Designing an antibody against antibiotic biosynthesis monooxygenase

The target is antibiotic biosynthesis monooxygenase from the Terrabacteria group.

Target sequence: MIKLKEREAPVIAVVAKIKAKKGEEGKVEKALRGVIPKVREEEGTLAYNLHRSQNDKCLFMVYEKYSDMNAFMAHGSTPYLKEMFDVILPLLDGSLEIEMYDELV

Starting antibody Fv, with heavy and light chains each numbered sequentially: VH: QVQLVQSGAEVKKPGSSVKVSCKASGGTFSSNYYHWVRQAPGQGLEYLGYIDLSKGKINYNEKFKGRVTITADKSTSTAYMELSSLRSEDTAVYYCARGSDYSSSFDFKYWGQGTMVTVSS VL: DVVMTQSPLSLPVTLGQPASISCRSSQSLHGYYADLFFYWFQQRPGQSPRRLIYKASNLASGVPDRFSGSGSGTDFTLKISRVEAEDVGVYYCMQRGIDTATFGQGTKLEIK

Backbone model:
Amino acid sequence: MIKLKEREAPVIAVVAKIKAKKGEEGKVEKALRGVIPKVREEEGTLAYNLHRSQNDKCLFMVYEKYSDMNAFMAHGSTPYLKEMFDVILPLLDGSLEIEMYDELV
Amino acid sequence: QVQLVQSGAEVKKPGSSVKVSCKASGGTFSSNYYHWVRQAPGQGLEYLGYIDLSKGKINYNEKFKGRVTITADKSTSTAYMELSSLRSEDTAVYYCARGSDYSSSFDFKYWGQGTMVTVSS
Amino acid sequence: DVVMTQSPLSLPVTLGQPASISCRSSQSLHGYYADLFFYWFQQRPGQSPRRLIYKASNLASGVPDRFSGSGSGTDFTLKISRVEAEDVGVYYCMQRGIDTATFGQGTKLEIK
Repeated sequence: MIKLKEREAPVIAVVAKIKAKKGEEGKVEKALRGVIPKVREEEGTLAYNLHRSQNDKCLFMVYEKYSDMNAFMAHGSTPYLKEMFDVILPLLDGSLEIEMYDELV
Repeated sequence: QVQLVQSGAEVKKPGSSVKVSCKASGGTFSSNYYHWVRQAPGQGLEYLGYIDLSKGKINYNEKFKGRVTITADKSTSTAYMELSSLRSEDTAVYYCARGSDYSSSFDFKYWGQGTMVTVSS
Repeated sequence: DVVMTQSPLSLPVTLGQPASISCRSSQSLHGYYADLFFYWFQQRPGQSPRRLIYKASNLASGVPDRFSGSGSGTDFTLKISRVEAEDVGVYYCMQRGIDTATFGQGTKLEIK
């Protein structure tokens, strides 16, 4: 017997683009990699994947998914994420770029 | 186009209660947050709380917990806010508000026209 | 617990001149994501509030590009490059918490 599901909030997808200063990309990548195991243990974090641009070795992208906005806020408040940002922000070319999406399918 | 139309002005005595309605039209009522915000004459905006119609969760600003009750009726597409034990300091315009969509639930894209509640003896 | 403090509270401006409004949060609730949860609202005389800027710097639909927002962490700024008569009103910053919203005191913009 198939049970009708109650309406649920859409999954939140996040794209974070991170551009390292020339010569700093190794340090930035190391810091980004360092938080991944802890982030993946977060209850409401459904995906957290690090990517590097095929065209720009200094450009990274993190693809993230969260069960709802509260899960994203909990993720953003963690001390290990703060520590990671303290390391990488001085090493970036420009500012951190973040865009959020409702998952449609 | 979402529109939020609120009930008319009310004059109340201290110690009584008021229930303000907020009827949504021109869009989808369910699966959203409905918020209540008030503004005393000449004063700023003060947040009261919300109802999340998707999950059925209700939350109140701690300052008003125990005096404010937020409800909704999906069959009439109407949200309600009731404030009890009224004092003269509760004299304000009461607004309902809604976010753009489900994930942007607190961006307050849509506002009702406001309901003036006057508490006087 | 969070207090949003706007400066100035009263802003008389000559028509056509720039205006700037500051908003400071008493706590860094969201760390480096603070801009995602920060908003500006405009309330013209006799009207309901209107969303002006979302996520600190994005103009809401129908808002002219003479308005801009910036900031991060605990410090945010709303700017109007050239004030027009229709800009008269009160401007509120707001930060979302997990289950609540906190407004600044408001800045009343008037044409002098």

All structures and binding outcomes here are computed predictions, and none has been measured.

Problem 1. What happens when light Gly97, in CDR-L3, is changed to Ser?

Solution. The replacement is predicted to be tolerated. Both residues only graze target Met73, and although neighboring light Ile98 picks up contact with target Asn70, no clear benefit follows. The starting design stays.

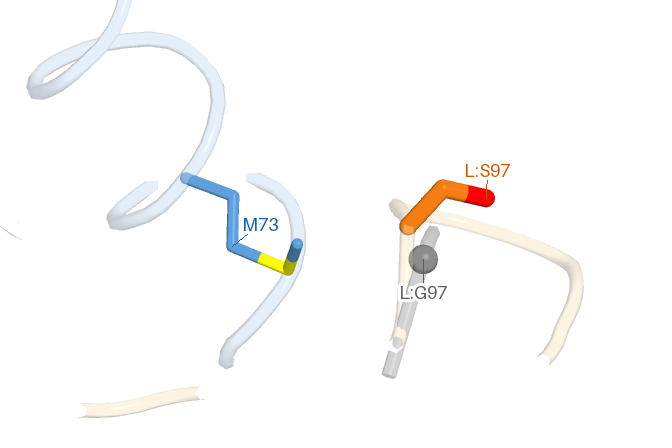
Light Gly97 to Ser beside target Met73, with the old side chain gray, the new one orange and the target's residues blue. Here and below, any dashes link polar atoms that lie close in one sampled model; the text goes by what most predictions agree on, which may be fewer bonds.

Problem 2. How does heavy Ser54 to Glu, in CDR-H2, fare?

Solution. Predicted binding hardly changes, so Ser stays. Ser skims target Arg7 and Glu8, whereas Glu brings its negative charge near target Glu6. A new hydrogen bond from heavy Ser30 to that same glutamate may offset the repulsion.

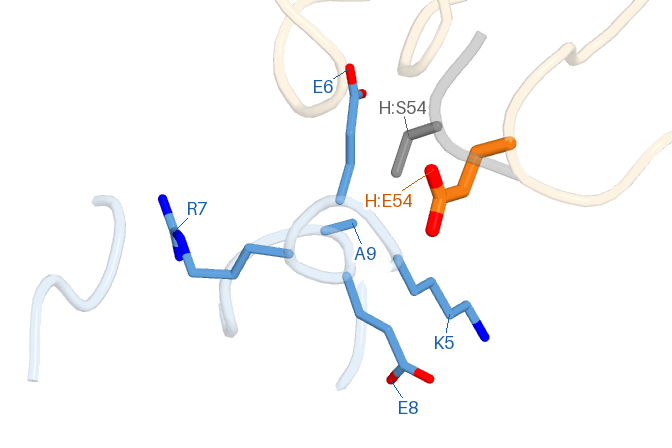
Heavy Ser54 to Glu, with target residues Lys5 through Ala9.

Problem 3. What follows from light Arg96 to Gly, in CDR-L3?

Solution. This mutant is predicted to weaken binding greatly and is dropped. Arg lies against Met73 on a target helix, and Gly both removes that side chain and makes the backbone more flexible. Either could matter, but the mutant cannot be placed reliably on the target, so its contacts are unknown.

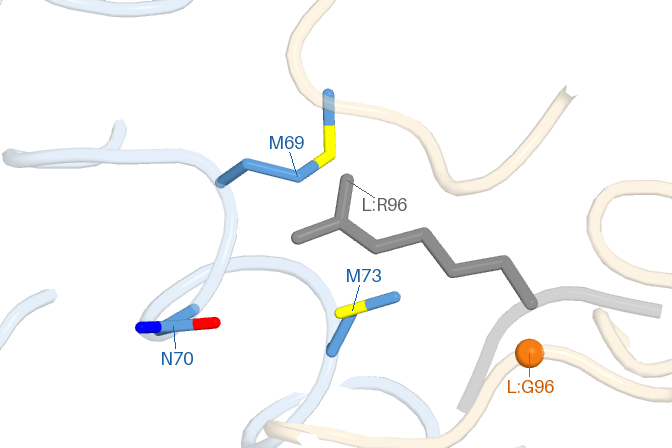
Light Arg96 to Gly, with target Met69, Asn70 and Met73.

Problem 4. Does light Leu36 to Phe, in CDR-L1, alter binding?

Solution. It is predicted to be tolerated, without advantage, and Leu remains. Leu touches target Phe72 and Met100, while Phe keeps Met100 and trades Phe72 for target Ile98. One hydrophobic contact seems to stand in for another.

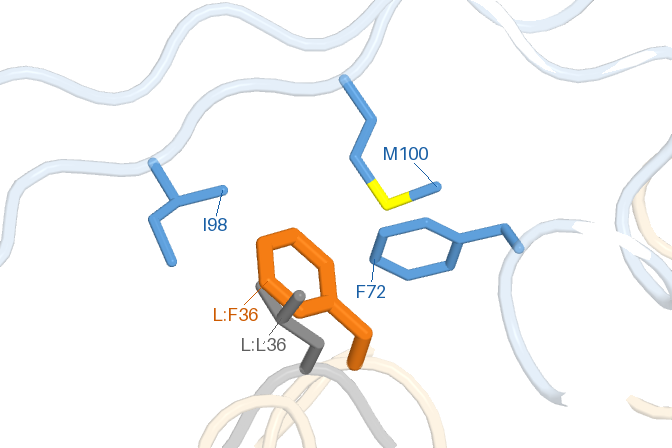
Light Leu36 to Phe, with target Phe72, Ile98 and Met100.

Problem 5. What does heavy Tyr102 to Arg do in CDR-H3?

Solution. The prediction is essentially unchanged, and Tyr is retained. Both residues rest against target Ala9 and Pro10, which suggests that the hydrocarbon stem of Arg can do the ring's job here.

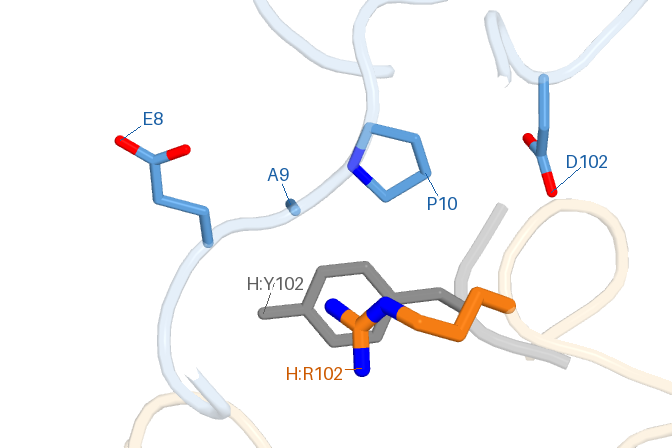
Heavy Tyr102 to Arg, with target Glu8, Ala9, Pro10 and Asp102.

Problem 6. What comes of combining heavy Leu53 to Pro, in CDR-H2, with heavy Phe106 to Tyr, in CDR-H3?

Solution. Together they are predicted to strengthen binding, and both are carried forward. Neither position holds a lasting contact with the target, before or after. Elsewhere, light Asp99 gains a hydrogen bond to target Asn70 and heavy Lys74 meets target Glu6, while heavy Lys55 loses its salt bridge to target Asp68. A stiffer backbone or an added hydroxyl may adjust the loops, but neither replacement can be credited alone.

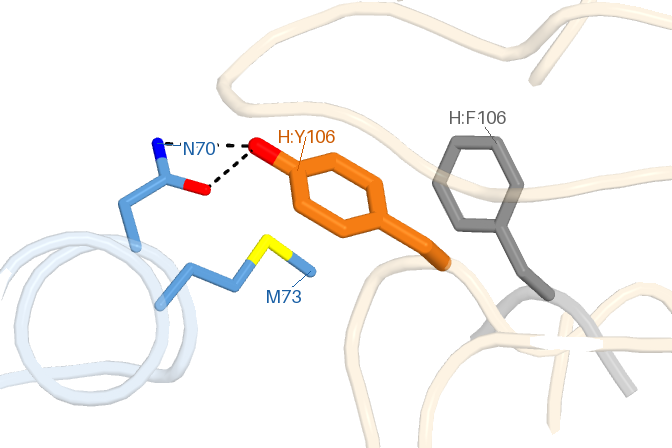
Heavy Phe106 to Tyr, with target Asn70 and Met73.

Problem 7. How does heavy Asn32 to Tyr, in CDR-H1, compare with the best design so far?

Solution. It is predicted to be advantageous and is kept. Neither Asn nor Tyr consistently reaches the target. Heavy Ser54 now leans on target Arg7, and heavy Lys74 loses its packing and salt bridge with target Glu6. On the other chain, light Tyr32 gains contact with target Leu96 and gives up a hydrogen bond to target Asp86. The effect may be indirect, as these exchanges do not clearly explain it.

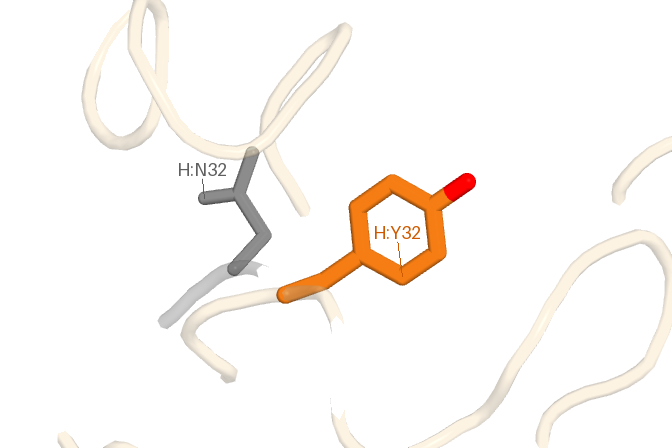
Heavy Asn32 to Tyr, with no target residue near enough to draw.

Problem 8. What is the effect of light His30 to Leu, in CDR-L1?

Solution. Leu is predicted to weaken binding, so His stays. Both touch target Met73, but the backbone hydrogen bond between His and target Ser77 disappears. Contacts with target Arg7, Met69 and Leu96 are also lost elsewhere. These losses apparently outweigh new packing against target Glu6 and Asp102 and the restored salt bridge from heavy Lys55 to target Asp68.

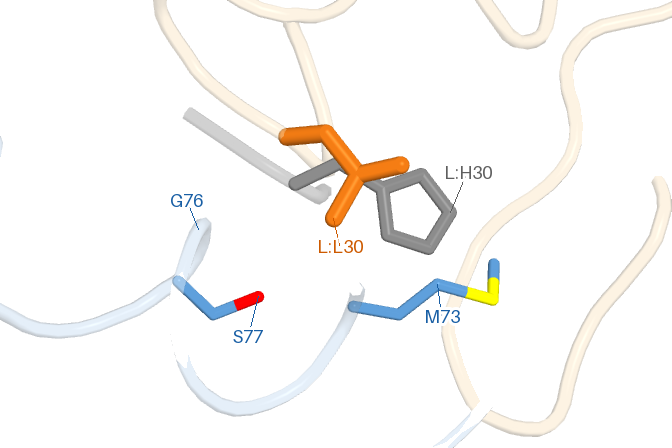
Light His30 to Leu, with target Met73, Gly76 and Ser77.

Problem 9. How does the design respond to light Asp99 to Thr, in CDR-L3?

Solution. The replacement is predicted to be damaging and is discarded. Asp forms a hydrogen bond with target Asn70, whose amide is a natural partner for a carboxylate, while Thr finds no stable partner. Losing that bond is a plausible cause, though other contacts also shift, with gains at target Glu6, Leu81 and Asp86 and losses at target Arg7, Met69 and Leu96.

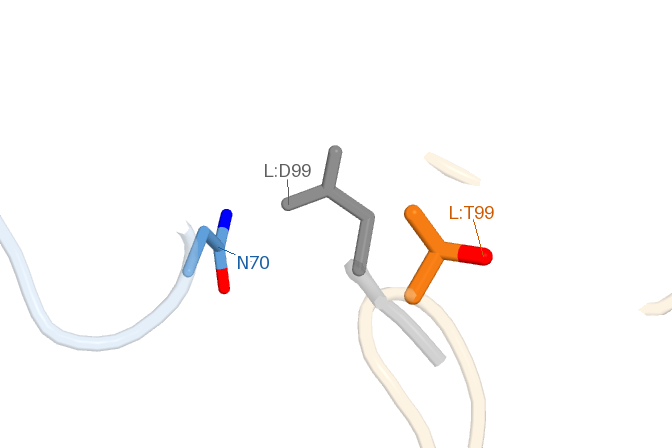
Light Asp99 to Thr, with target Asn70.

Problem 10. What happens with heavy Ser104 to Trp, in CDR-H3?

Solution. Binding is predicted to strengthen, making this mutant the best design so far. Ser has no regular contact with the target, whereas Trp reaches target Met69 on a helix and Met100 on a strand. Flexible, sulfur-containing methionines fit well against aromatic rings, which probably explains the gain. Light Arg96 also acquires a hydrogen bond to target Asn70, while heavy Ser54 eases away from target Arg7.

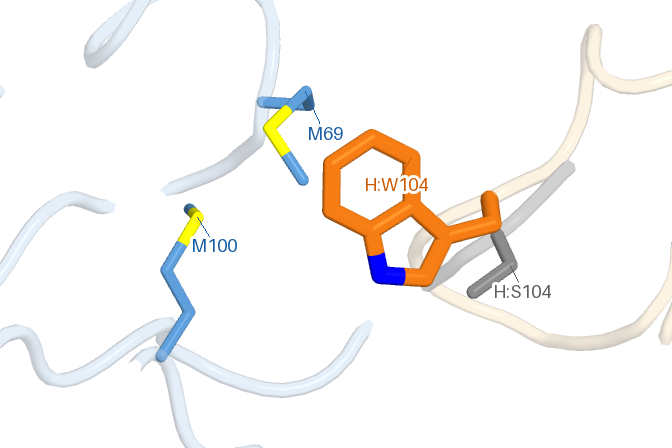
Heavy Ser104 to Trp, with target Met69 and Met100.

Problem 11. With heavy Trp104 in place, what does light His30 to Leu do?

Solution. This time it is predicted to be tolerated, though it is not adopted. Both residues touch target Met73, and light Ile98 gains contact with target Ala74. His already lacks the hydrogen bond to target Ser77 in this design, so there may be less to lose. The cost of a replacement can depend on its surroundings.

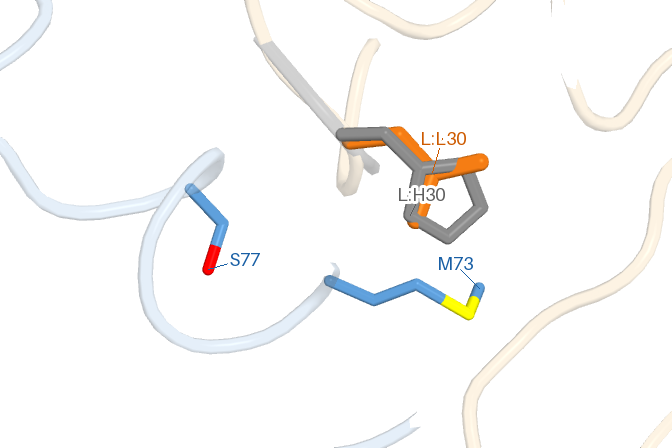
Light His30 to Leu, with target Met73 and Ser77.

Problem 12. How does light Phe37 to Tyr, in CDR-L1, turn out?

Solution. It is predicted to be damaging, and Phe stays. Phe nestles against target Met69, Phe72 and Met73, while Tyr keeps only the methionines. In CDR-L3, light Arg96 parts from target Met69, and light Ile98 and Asp99 both lose target Asn70. The added hydroxyl probably fits poorly in this hydrophobic patch and disturbs the adjacent loop.

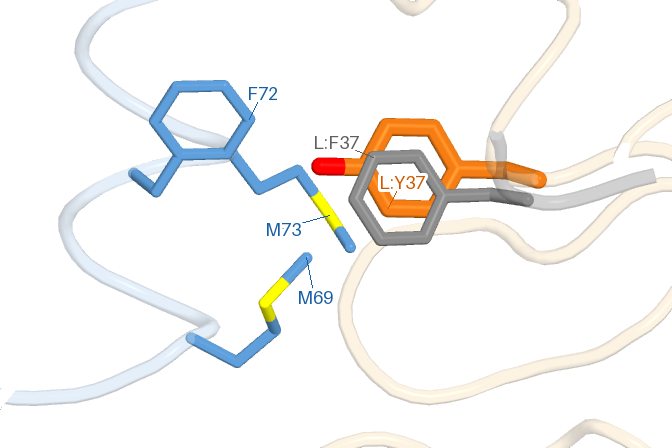
Light Phe37 to Tyr, with target Met69, Phe72 and Met73.

Problem 13. Does heavy Ser54 to His, in CDR-H2, make a difference?

Solution. Little difference is predicted, so Ser remains. Ser only brushes target Glu6 and Arg7, whereas His forms a hydrogen bond with that glutamate. A bond to this charged loop may be worth little more than the bonds to water that it displaces.

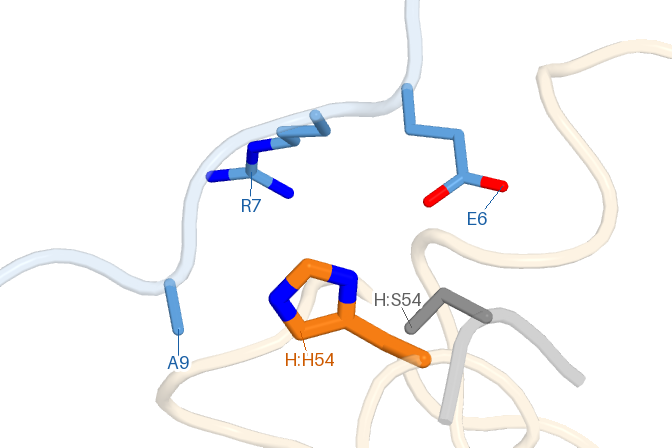
Heavy Ser54 to His, with target Glu6, Arg7 and Ala9.

Problem 14. What results from pairing heavy Trp104 to Thr with heavy Ser105 to Phe, both in CDR-H3?

Solution. The pair is predicted to weaken binding severely, and neither is kept. Thr retains target Met69 but exchanges Met100 for target Ile12. Phe, unlike the Ser it replaces, reaches both methionines. However, the antibody shifts on the target: heavy Ser103 loses its hydrogen bond to target Asp102, light Arg96 leaves target Met69, and light Ile98 leaves target Asn70. New contacts with target Ser77 and Ala74 do not appear to compensate. Covering the methionines from the next position along may pull the interface out of register, though the two replacements' effects cannot be separated.

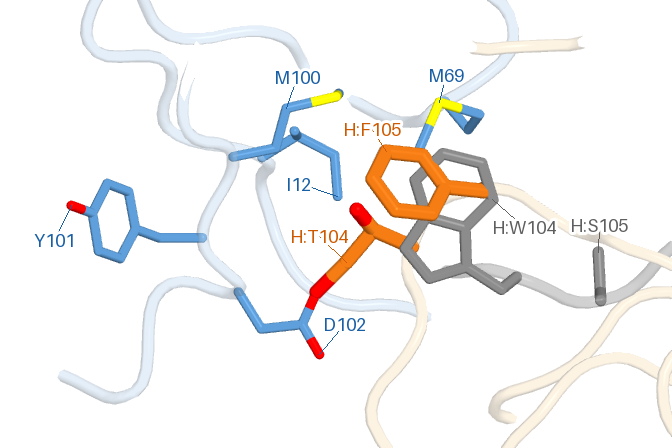
Heavy Trp104 to Thr and heavy Ser105 to Phe, with target Ile12, Met69, Met100, Tyr101 and Asp102.

Problem 15. What does heavy Ser31 to Thr do in CDR-H1?

Solution. Thr is predicted to be tolerated but no better, and Ser stays. Both lie against target Arg7, but only Ser forms a hydrogen bond with it, which suggests that this bond contributes little.

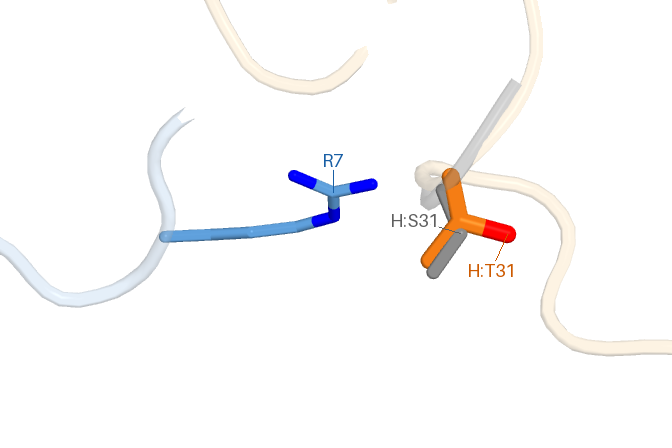
Heavy Ser31 to Thr, with target Arg7.

Problem 16. How does light Leu29 to His, in CDR-L1, fare?

Solution. Binding is predicted to stay about level, and Leu is retained. Either side chain makes only glancing contact with target Ser77, probably too little for the change in polarity to matter.

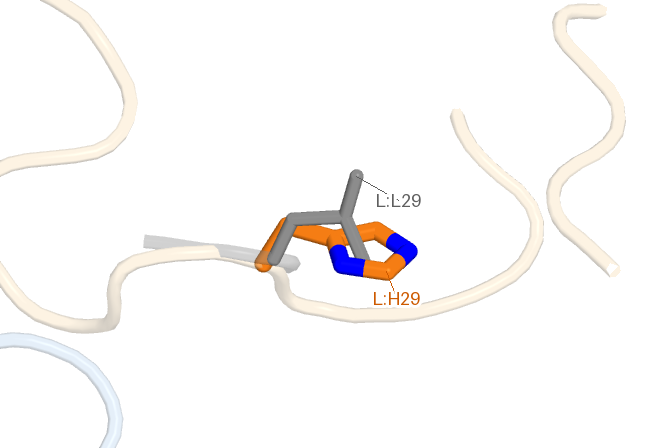
Light Leu29 to His, with no target residue near enough to draw.

The best design overall is the mutant from Problem 10, which is predicted to bind far better than the start. It carries heavy Asn32 to Tyr, heavy Leu53 to Pro, heavy Ser104 to Trp and heavy Phe106 to Tyr, and its interface is modelled with confidence.

Final sequence: VH: QVQLVQSGAEVKKPGSSVKVSCKASGGTFSSYYYHWVRQAPGQGLEYLGYIDPSKGKINYNEKFKGRVTITADKSTSTAYMELSSLRSEDTAVYYCARGSDYSWSYDFKYWGQGTMVTVSS VL: DVVMTQSPLSLPVTLGQPASISCRSSQSLHGYYADLFFYWFQQRPGQSPRRLIYKASNLASGVPDRFSGSGSGTDFTLKISRVEAEDVGVYYCMQRGIDTATFGQGTKLEIK

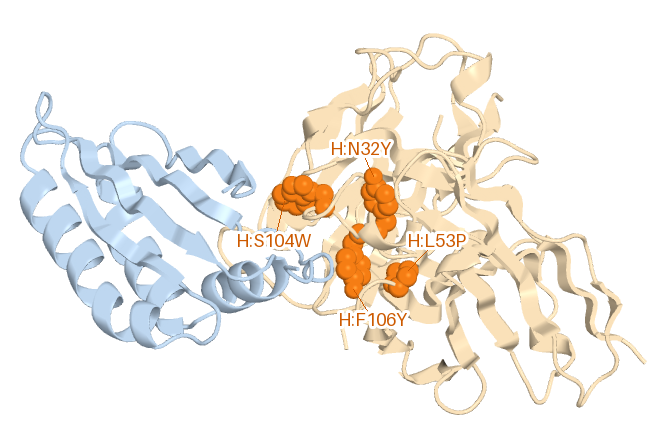
The whole final complex, with the target pale blue, the binder pale orange and the side chains that differ from the start as orange spheres.

The predictions favor a binder that covers target Met69, Phe72, Met73 and Met100 with large, mostly nonpolar surfaces: Trp at heavy 104, Phe at light 37, Leu or Phe at light 36, and the long side chain of light Arg96. In the modelled complex, light Tyr32 and Tyr33 extend this cover toward target Phe85, Leu89 and Ile98. Hydrogen bonds accompany the packing, from light Asp99 and Arg96 to target Asn70 and from heavy Ser103 to target Asp102. Heavy Tyr32 and the pair of heavy Pro53 and Tyr106 are also favored, apparently as indirect support.

Heavy positions 31, 54 and 102, which face the target's N-terminal loop, accept the replacements tried with no predicted gain, and His is the safer choice at light 30. The predictions argue against Gly at light 96, Thr at light 99, a hydroxyl on light Phe37, and trading heavy Trp104 for Thr with a Phe beside it.